A phenylalanine on a loop, lying near a helix lined with histidine, leucine and tyrosine side chains, is the most distinctive feature of this site on a DinB-like domain-containing protein from Bacillales. The binder is a 69-residue minibinder. All structures and binding effects described here are predicted by computation, and none has been measured.

Target sequence: MKTTIFEELINIRAQTLGKLEGLTEELADRIPAGFRNNIRWHLGHIYFVTDYLALSQLNIPLHLPEGFTDRFVSGKSPLDTYPASLPNPTLPELKTLLTEQLDRIRKQYPMDRLNENVAAINTSTGLALVTPEQSLRYNLYHEGLHFGILSTYKRLLSQE

Starting binder: QKLSAEELKAKVKARAEKYKKEMKKAGASPSMIEALGSFFQEFGKQVDPDADVDEVLEMLYREFLEMQQ

Predicted starting complex, target first:
């Protein structure tokens, strides 16, 4: 019996959500020594990149709360200066967003377009993602890497 | 002085190559060596360019090895 790509994405997301266990707002904001971001940033980044990779090439509107593009895209940091009025999600808000995201995407996802040629998304690894299938597969890899970073951050912060 | 983004990227790449060679000498599988490369490429973006980058990268290597056990 073959596992579908959405089943794989949902399984990895369950692992990410498991890392919220025991997490406080204070701990999510701490920046481990030697690094430039925090757990809150990585959770927002996972959410942003998943919506972007799944939906942008299909011209389906992203569901990004106010502030997500400003705060959680590659190159941004919690150390950057943001207007006081720009929302920064709480852990309950991130948990809700991350819990609901993949079911929302799956319900609207046009599976018959999975292998359609689309405008490329160029990855930092040099790979050009030119079908929605490639982009979903890359997101599986991408969330897995950030899950590893979350795990490492939790270990480092427990030792401080 | 703070490293530029390109200097940091180059330093991370050089360290990853060093650690790949060490892992190969220690008998690590090709898939584990490839995983180190991916881990360092993504994790390197999270490093503070003002930190002692070599020390941070050494610590990341130890964390990677521990995760594999």
């Amino acid at each position: 019996m073959k596992t579908t790509i959405f089943e794989e994405l949902i399984n990895i997301r369950a692992q990410t959500l498991g890392k919220l266990e025991g997490l406080t707002e204070e701990l999510a904001d701490r920046i481990p020594a030697g690094f430039r971001n925090n757990i809150r940033w990585h959770l927002g980044h996972i959410y942003f990149v998943t919506d972007y990779l799944a939906l942008s090439q299909l011209n389906i509107p992203l569901h990004l709360p106010e502030g997500f593009t400003d705060r959680f895209v590659s190159g941004k940091s919690p150390l950057d200066t943001y207007p006081a009025s720009l929302p920064n999600p709480t852990l309950p808000e991130l948990k809700t967003l991350l819990t609901e995201q993949l079911d929302r995407i799956r319900k609207q996802y046009p599976m018959d377009r999975l292998n359609e040629n689309v405008a490329a998304i160029n990855t930092s690894t040099g790979l050009a993602l030119v079908t929605p299938e490639q982009s979903l597969r890359y997101n599986l890899y991408h969330e897995g890497l950030h899950f590893g970073i979350l795990s490492t951050y939790k270990r480092l912060l427990s030792q401080e | 002085q703070k490293l530029s983004a390109e200097e940091l990227k180059a330093k991370v790449k050089a360290r990853a190559e060093k650690y790949k060679k060490e892992m190969k000498k220690a008998g690590a599988s090709p898939s584990m060596i490839e995983a180190l490369g991916s881990f360092f490429q993504e994790f390197g973006k999270q490093v503070d360019p003002d930190a002692d980058v070599d020390e941070v990268l050494e610590m990341l290597y130890r964390e990677f090895l521990e995760m594999q056990q």

In the starting model, the binder's second helix runs along target Tyr141, Leu145, His146 and Ile149. The following loop meets target Gly34 and the phenylalanine, Phe35, while the third helix reaches Phe35, Thr152, Arg155 and Leu156. Each round alters the running best, initially this design.

## Round 1: Position 41

Gln41Glu leaves the modelled interaction essentially unchanged. The glutamine, in the binder's second helix, hydrogen-bonds to the backbone of target Ser124, whereas glutamate only grazes Ser124 and Thr125. That bond appears to contribute little, and the starting design is retained.

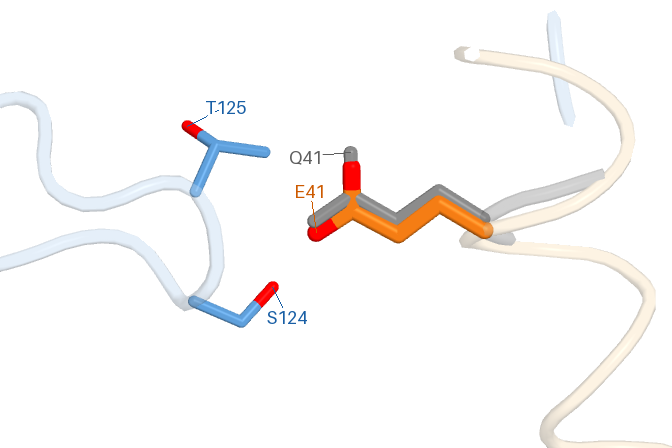
Gln41Glu beside target Ser124 and Thr125, with the old side chain gray, the new one orange and target residues blue. Throughout, dashed lines are the polar contacts of just the one model drawn; the text goes by what most predictions agree on, which may be fewer bonds.

## Round 2: Position 46

With Gln46Val, the design ranks worse. At the end of the binder's second helix, glutamine hydrogen-bonds to target Asn37 and lies against His42 and Ile149. Valine keeps the backbone hydrogen bond to target Arg36 but merely rests against Asn37, and binder Val47 loses touch with target Phe35. The site probably prefers a polar side chain, and glutamine stays.

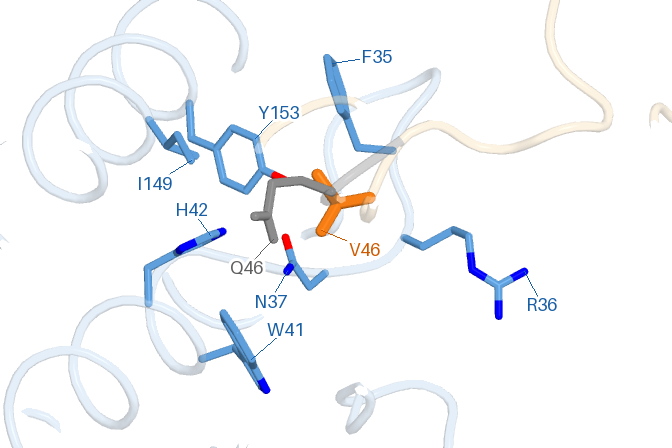
Gln46Val among target Arg36, Asn37, His42 and Ile149.

## Round 3: Position 45

Lys45Asp ranks far worse. The lysine, also in the second helix, hydrogen-bonds to target Ser124. Aspartate shortens the side chain and reverses its charge, either of which could matter, but the variant has no reliable pose from which to judge. It is discarded.

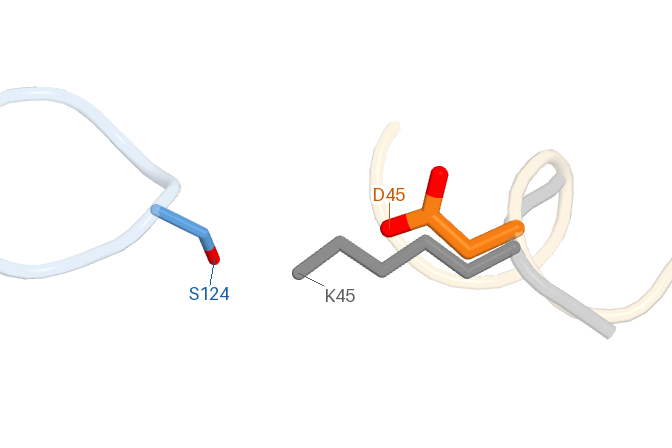
Lys45Asp near target Ser124.

## Round 4: Position 45

The modelled interaction gets weaker with Lys45Leu. Leucine cannot form the hydrogen bond to target Ser124 and only brushes Arg36, while binder Glu42 stops nestling against target His146. Since an uncharged replacement also costs something, lysine's reach and polar tip seem useful in themselves. Lysine is kept.

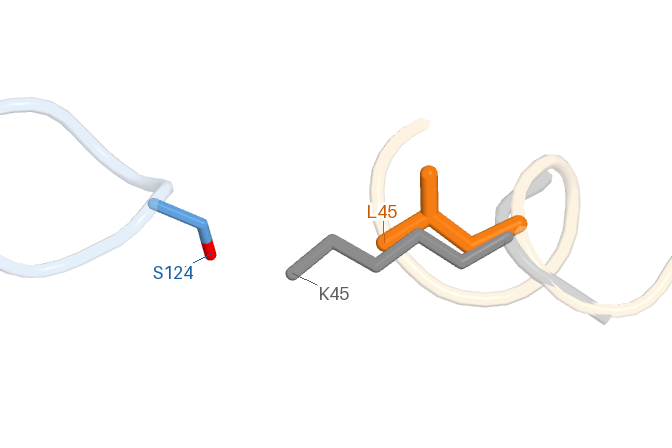
Lys45Leu near target Ser124.

## Round 5: Positions 41 and 66

Together, Gln41Leu and Glu66Tyr make the modelled interaction stronger. Binder Leu41 trades the hydrogen bond to target Ser124 for nonpolar contact with Thr125. In the third helix, Tyr66 lies against target Arg155, where glutamate formed a salt bridge. Aromatic rings often pair well with arginine, although either substitution could explain the gain. The pair enters the running best.

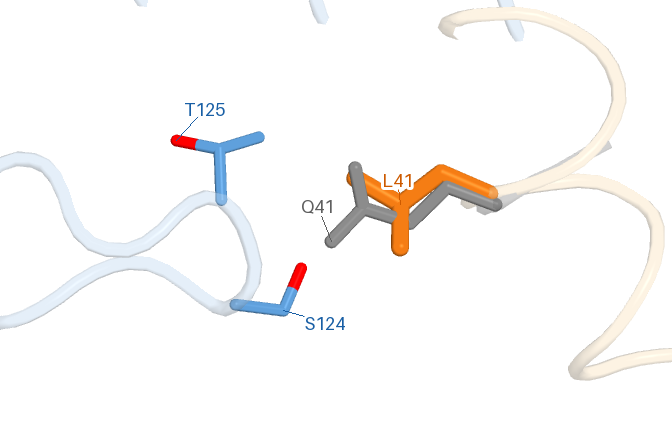
Gln41Leu beside target Ser124 and Thr125.

## Round 6: Positions 38, 48 and 60

The combination of Ser38Gly, Asp48Asn and Leu60Ile ranks better and is carried forward. In the second helix, serine sat against target Tyr141, while glycine scarcely meets Tyr141 or Leu145. Asn48 in the loop preserves the backbone hydrogen bond to target Gly34 and the contact with Phe35, and Ile60 in the third helix likewise stays against Phe35.

Elsewhere, binder Phe39 gains contact with target Leu145 and Gly148, while binder Leu41 leaves target Thr125 and binder Gln46 leaves target Ile149. The second helix may be settling differently, but no single substitution can be credited.

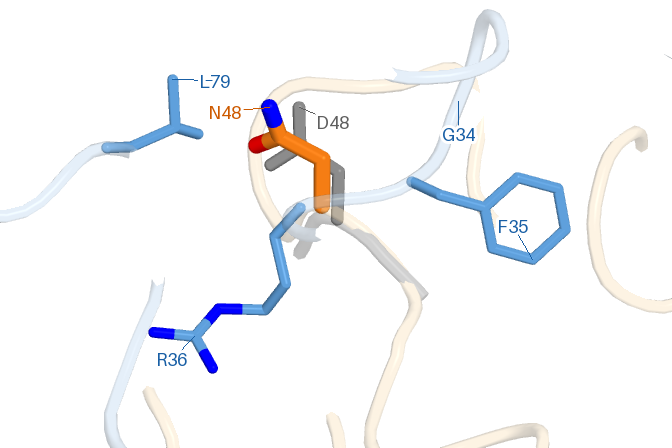
Asp48Asn beside target Gly34, Phe35 and Arg36.

## Round 7: Position 48

Asn48Gln weakens the modelled interaction. The longer amide maintains the contacts with target Gly34 and Phe35 and adds one with Arg36, yet binder Phe39 comes away from target Leu145. A local gain may thus disturb the fit farther along the interface. The running best keeps asparagine.

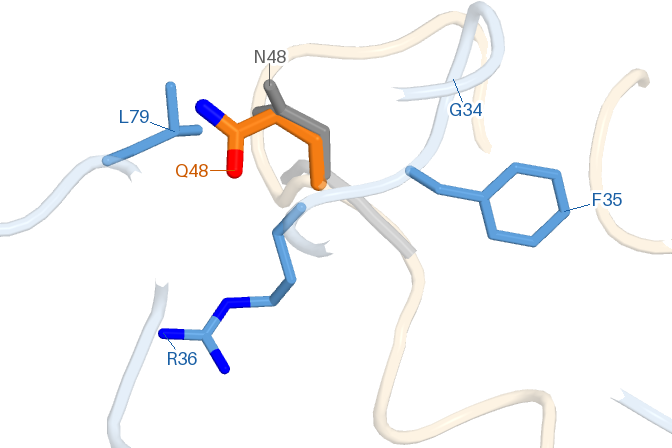
Asn48Gln beside target Gly34, Phe35 and Arg36.

## Round 8: Positions 39 and 51

A design carrying Phe39Tyr and Ala51Pro ranks far worse. Binder Tyr39 still lies against target Leu145 and Gly148, and its hydroxyl adds a hydrogen bond to Thr152. In the loop, proline loses the contact that alanine made with target Gly34. Proline may distort the loop, or the hydroxyl may be costly to bury; the round cannot separate these explanations. Neither substitution is kept.

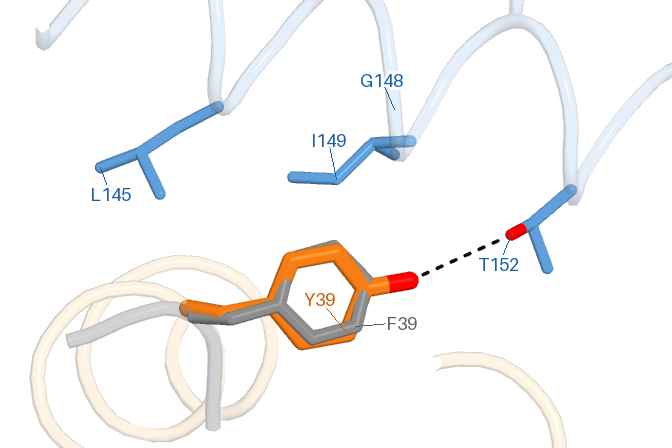
Phe39Tyr among target Leu145, Gly148, Ile149 and Thr152.

## Round 9: Positions 45, 47 and 63

Lys45Tyr, Val47Asn and Glu63Asp jointly make the modelled interaction much weaker. In the running best, Lys45 bonds to target Ser124, Val47 in the loop touches target Phe35, and Glu63 in the third helix meets target Thr152 and forms a salt bridge with Arg155. The variant cannot be placed with confidence, so the cause is unresolved, though losing lysine was already costly alone. The set is dropped.

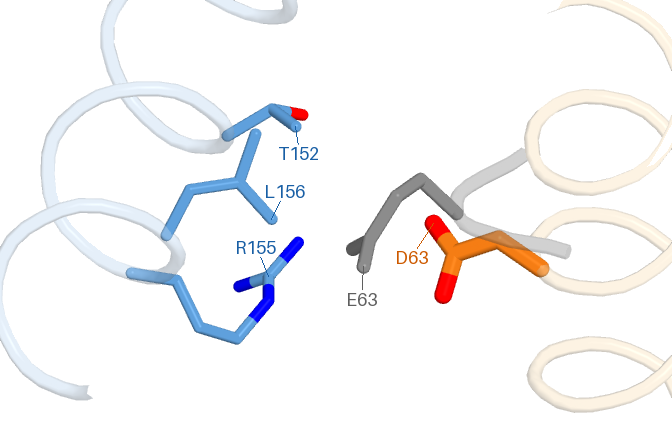
Glu63Asp, laid onto the earlier design's pose, near target Thr152, Arg155 and Leu156.

## Round 10: Positions 38, 43 and 48

With Gly38Tyr, Phe43Ile and Asn48Trp, the design ranks far worse and is set aside. Binder Gly38 lay at the edge of target Tyr141 and Leu145, Phe43 among target Phe35, Ile149, Thr152 and Tyr153, and Asn48 against target Gly34 and Phe35. Large rings at 38 and 48 could crowd the interface, but without a dependable pose this remains conjecture.

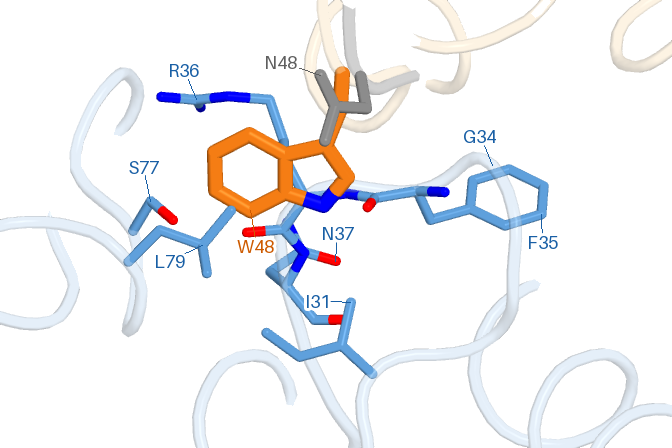
Asn48Trp, laid onto the earlier design's pose, near target Gly34, Phe35 and Arg36.

## Round 11: Positions 42 and 45

The modelled interaction gets much weaker under Glu42Leu and Lys45Asn. In the binder's second helix, Glu42 lay against target Leu145 and hydrogen-bonded to His146; leucine touches Leu145 and Ile149 but loses the histidine. Asn45 gives up target Ser124 and only skims Arg36, and binder Val47 parts from target Phe35. The lost hydrogen bonds plausibly account for the decline, in unknown shares, and both original residues stay.

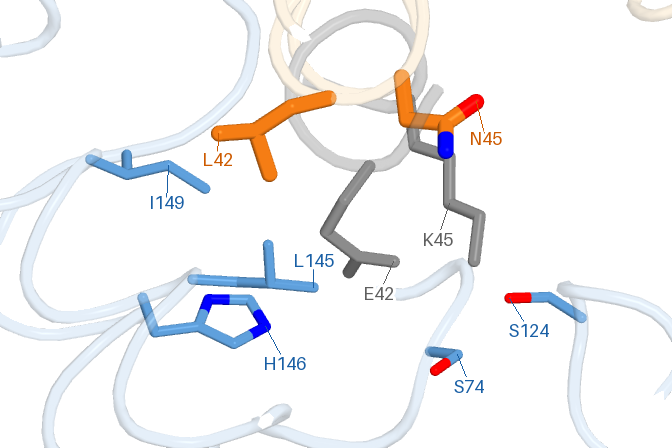
Glu42Leu and Lys45Asn near target Ser124, Leu145, His146 and Ile149.

## Round 12: Position 46

Gln46Asp strengthens the modelled interaction. Aspartate retains the hydrogen bonds to target Asn37 and the Arg36 backbone, fits against Asn37, and turns a simple contact with target His42 into a hydrogen bond. A short carboxylate seems well matched to these polar partners, to which valine offered no side-chain bond. Binder Val47 again loses target Phe35, so that loss alone is unlikely to explain round 2. Asp46 joins the running best.

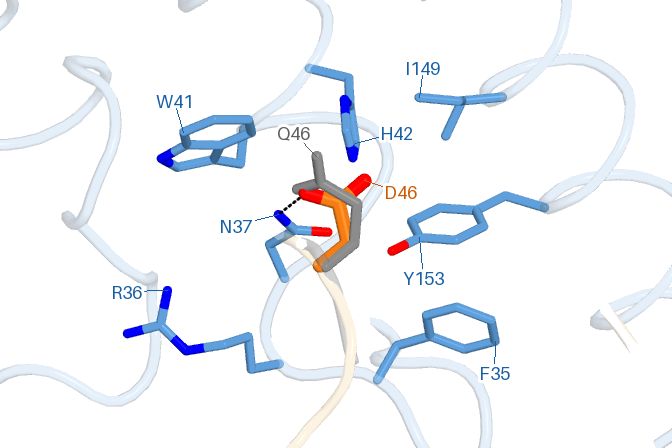
Gln46Asp among target Arg36, Asn37, His42 and Tyr153.

## Round 13: Position 43

After Phe43Ala, the design ranks about the same. The ring, projecting from the second helix, touched target Phe35, Ile149, Thr152 and Tyr153, whereas alanine reaches only Ile149. Binder Glu42 picks up contact with Ile149 too, but the contacts do not fully explain why so large a deletion is tolerated. Phenylalanine remains in the running best.

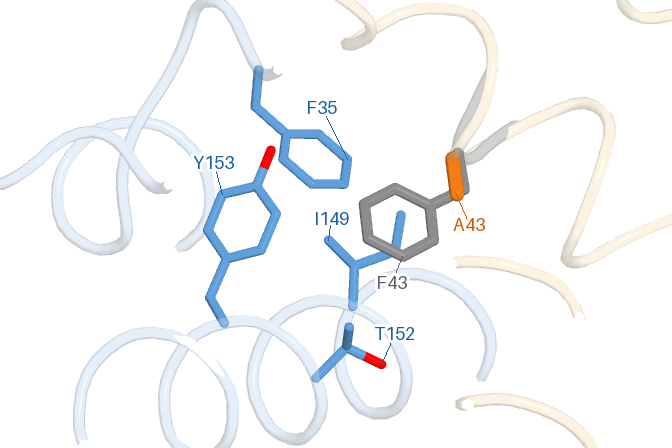
Phe43Ala among target Phe35, Ile149, Thr152 and Tyr153.

## Round 14: Position 63

Glu63Pro ranks far worse and is not adopted. Proline forfeits the contact with target Thr152 and the salt bridge to Arg155, which it now hardly reaches. Binder Tyr66 and Met67 also lose target Arg155 and Gly148, respectively. Because proline lacks the backbone amide hydrogen that a helix needs, distortion of the third helix may matter as much as the missing charge.

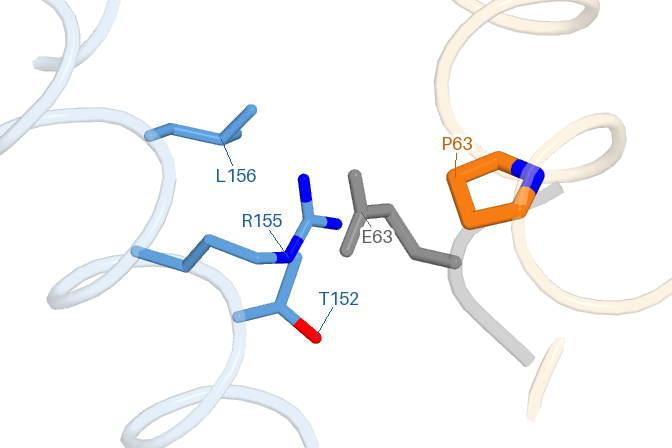
Glu63Pro near target Thr152, Arg155 and Leu156.

## Round 15: Positions 36 and 59

The modelled interaction gets stronger with Leu36Phe and Met59Leu, and both are carried forward. Binder position 36, in the second helix, makes no consistent contact with the target as either residue. In the third helix, Leu59 keeps methionine's contact with target Leu156 but not with Phe35. The contacts leave the gain unexplained; better packing within the binder is one possibility.

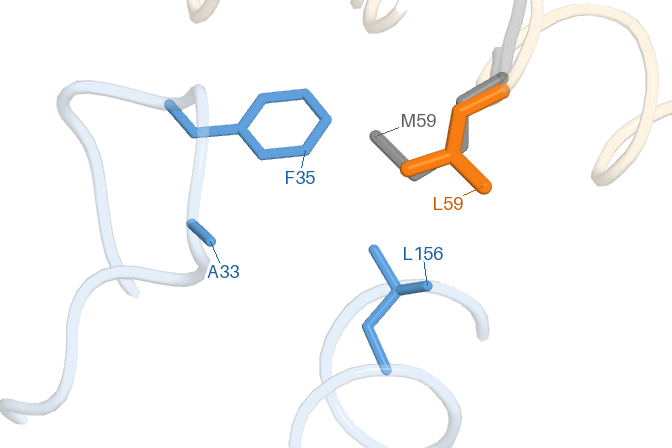
Met59Leu near target Phe35 and Leu156.

## Round 16: Position 49

Pro49Thr makes no appreciable difference to the ranking. The binder's loop proline only grazed target Arg36, and threonine has no lasting target contact, although binder Glu63 fits more closely against target Arg155. The position appears peripheral, and proline stays.

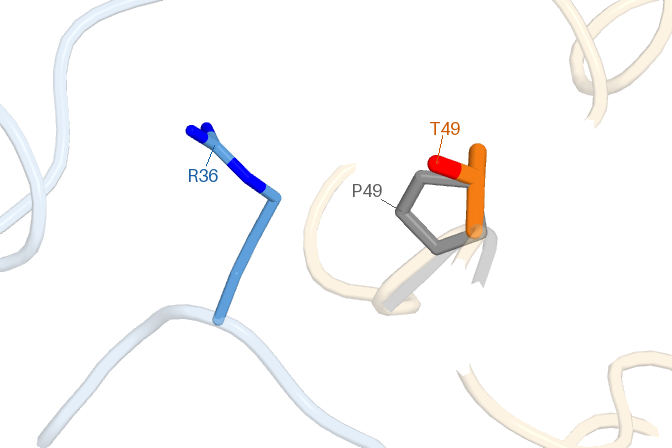
Pro49Thr near target Arg36.

## What the target favors

The best design overall comes from round 15 and ranks far better than the start, with a confidently predicted interface. It carries Leu36Phe, Ser38Gly, Gln41Leu, Gln46Asp, Asp48Asn, Met59Leu, Leu60Ile and Glu66Tyr.

Final binder: QKLSAEELKAKVKARAEKYKKEMKKAGASPSMIEAFGGFFLEFGKDVNPDADVDEVLELIYREFLYMQQ

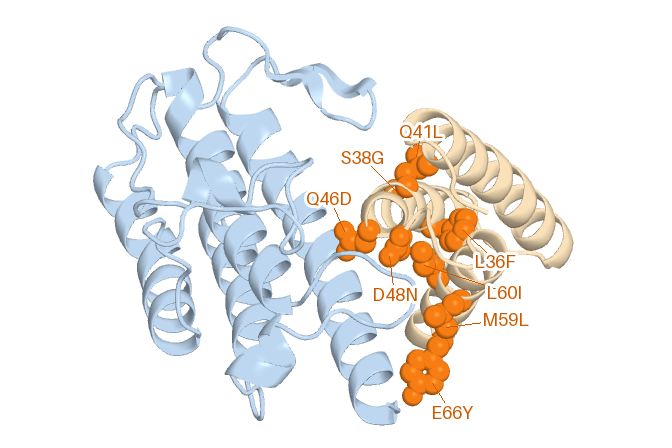
The final complex, with the target pale blue, the binder pale orange and side chains that differ from the start as orange spheres.

The predictions favor a polar cluster on the binder's second helix. The clearest evidence supports aspartate at 46, which in the final model bonds to target Asn37, His42, Tyr153 and the Arg36 backbone, and lysine at 45, which reaches target Ser124. Glutamate at 42 pairs with target His146, though it was never changed alone.

Around this cluster, the favored design covers nonpolar surface. Binder Phe39 meets target Gly148 and Ile149, binder Val56 and Ile60 meet target Phe35, and binder Leu59 meets target Leu156. Compact Asn48 and Ala51 follow the target loop at Gly34, while binder Glu63 and Tyr66 offer target Arg155 a charge and a ring. Binder positions 41, 43 and 49 show some latitude, even though Phe43 looks well embedded.

The predictions disfavor replacing Lys45, putting valine at 46, lengthening 48 to glutamine and placing proline at 63. Proline at 51, tyrosine at 39 and large rings at 38 or 48 warrant caution, but appeared only alongside other substitutions.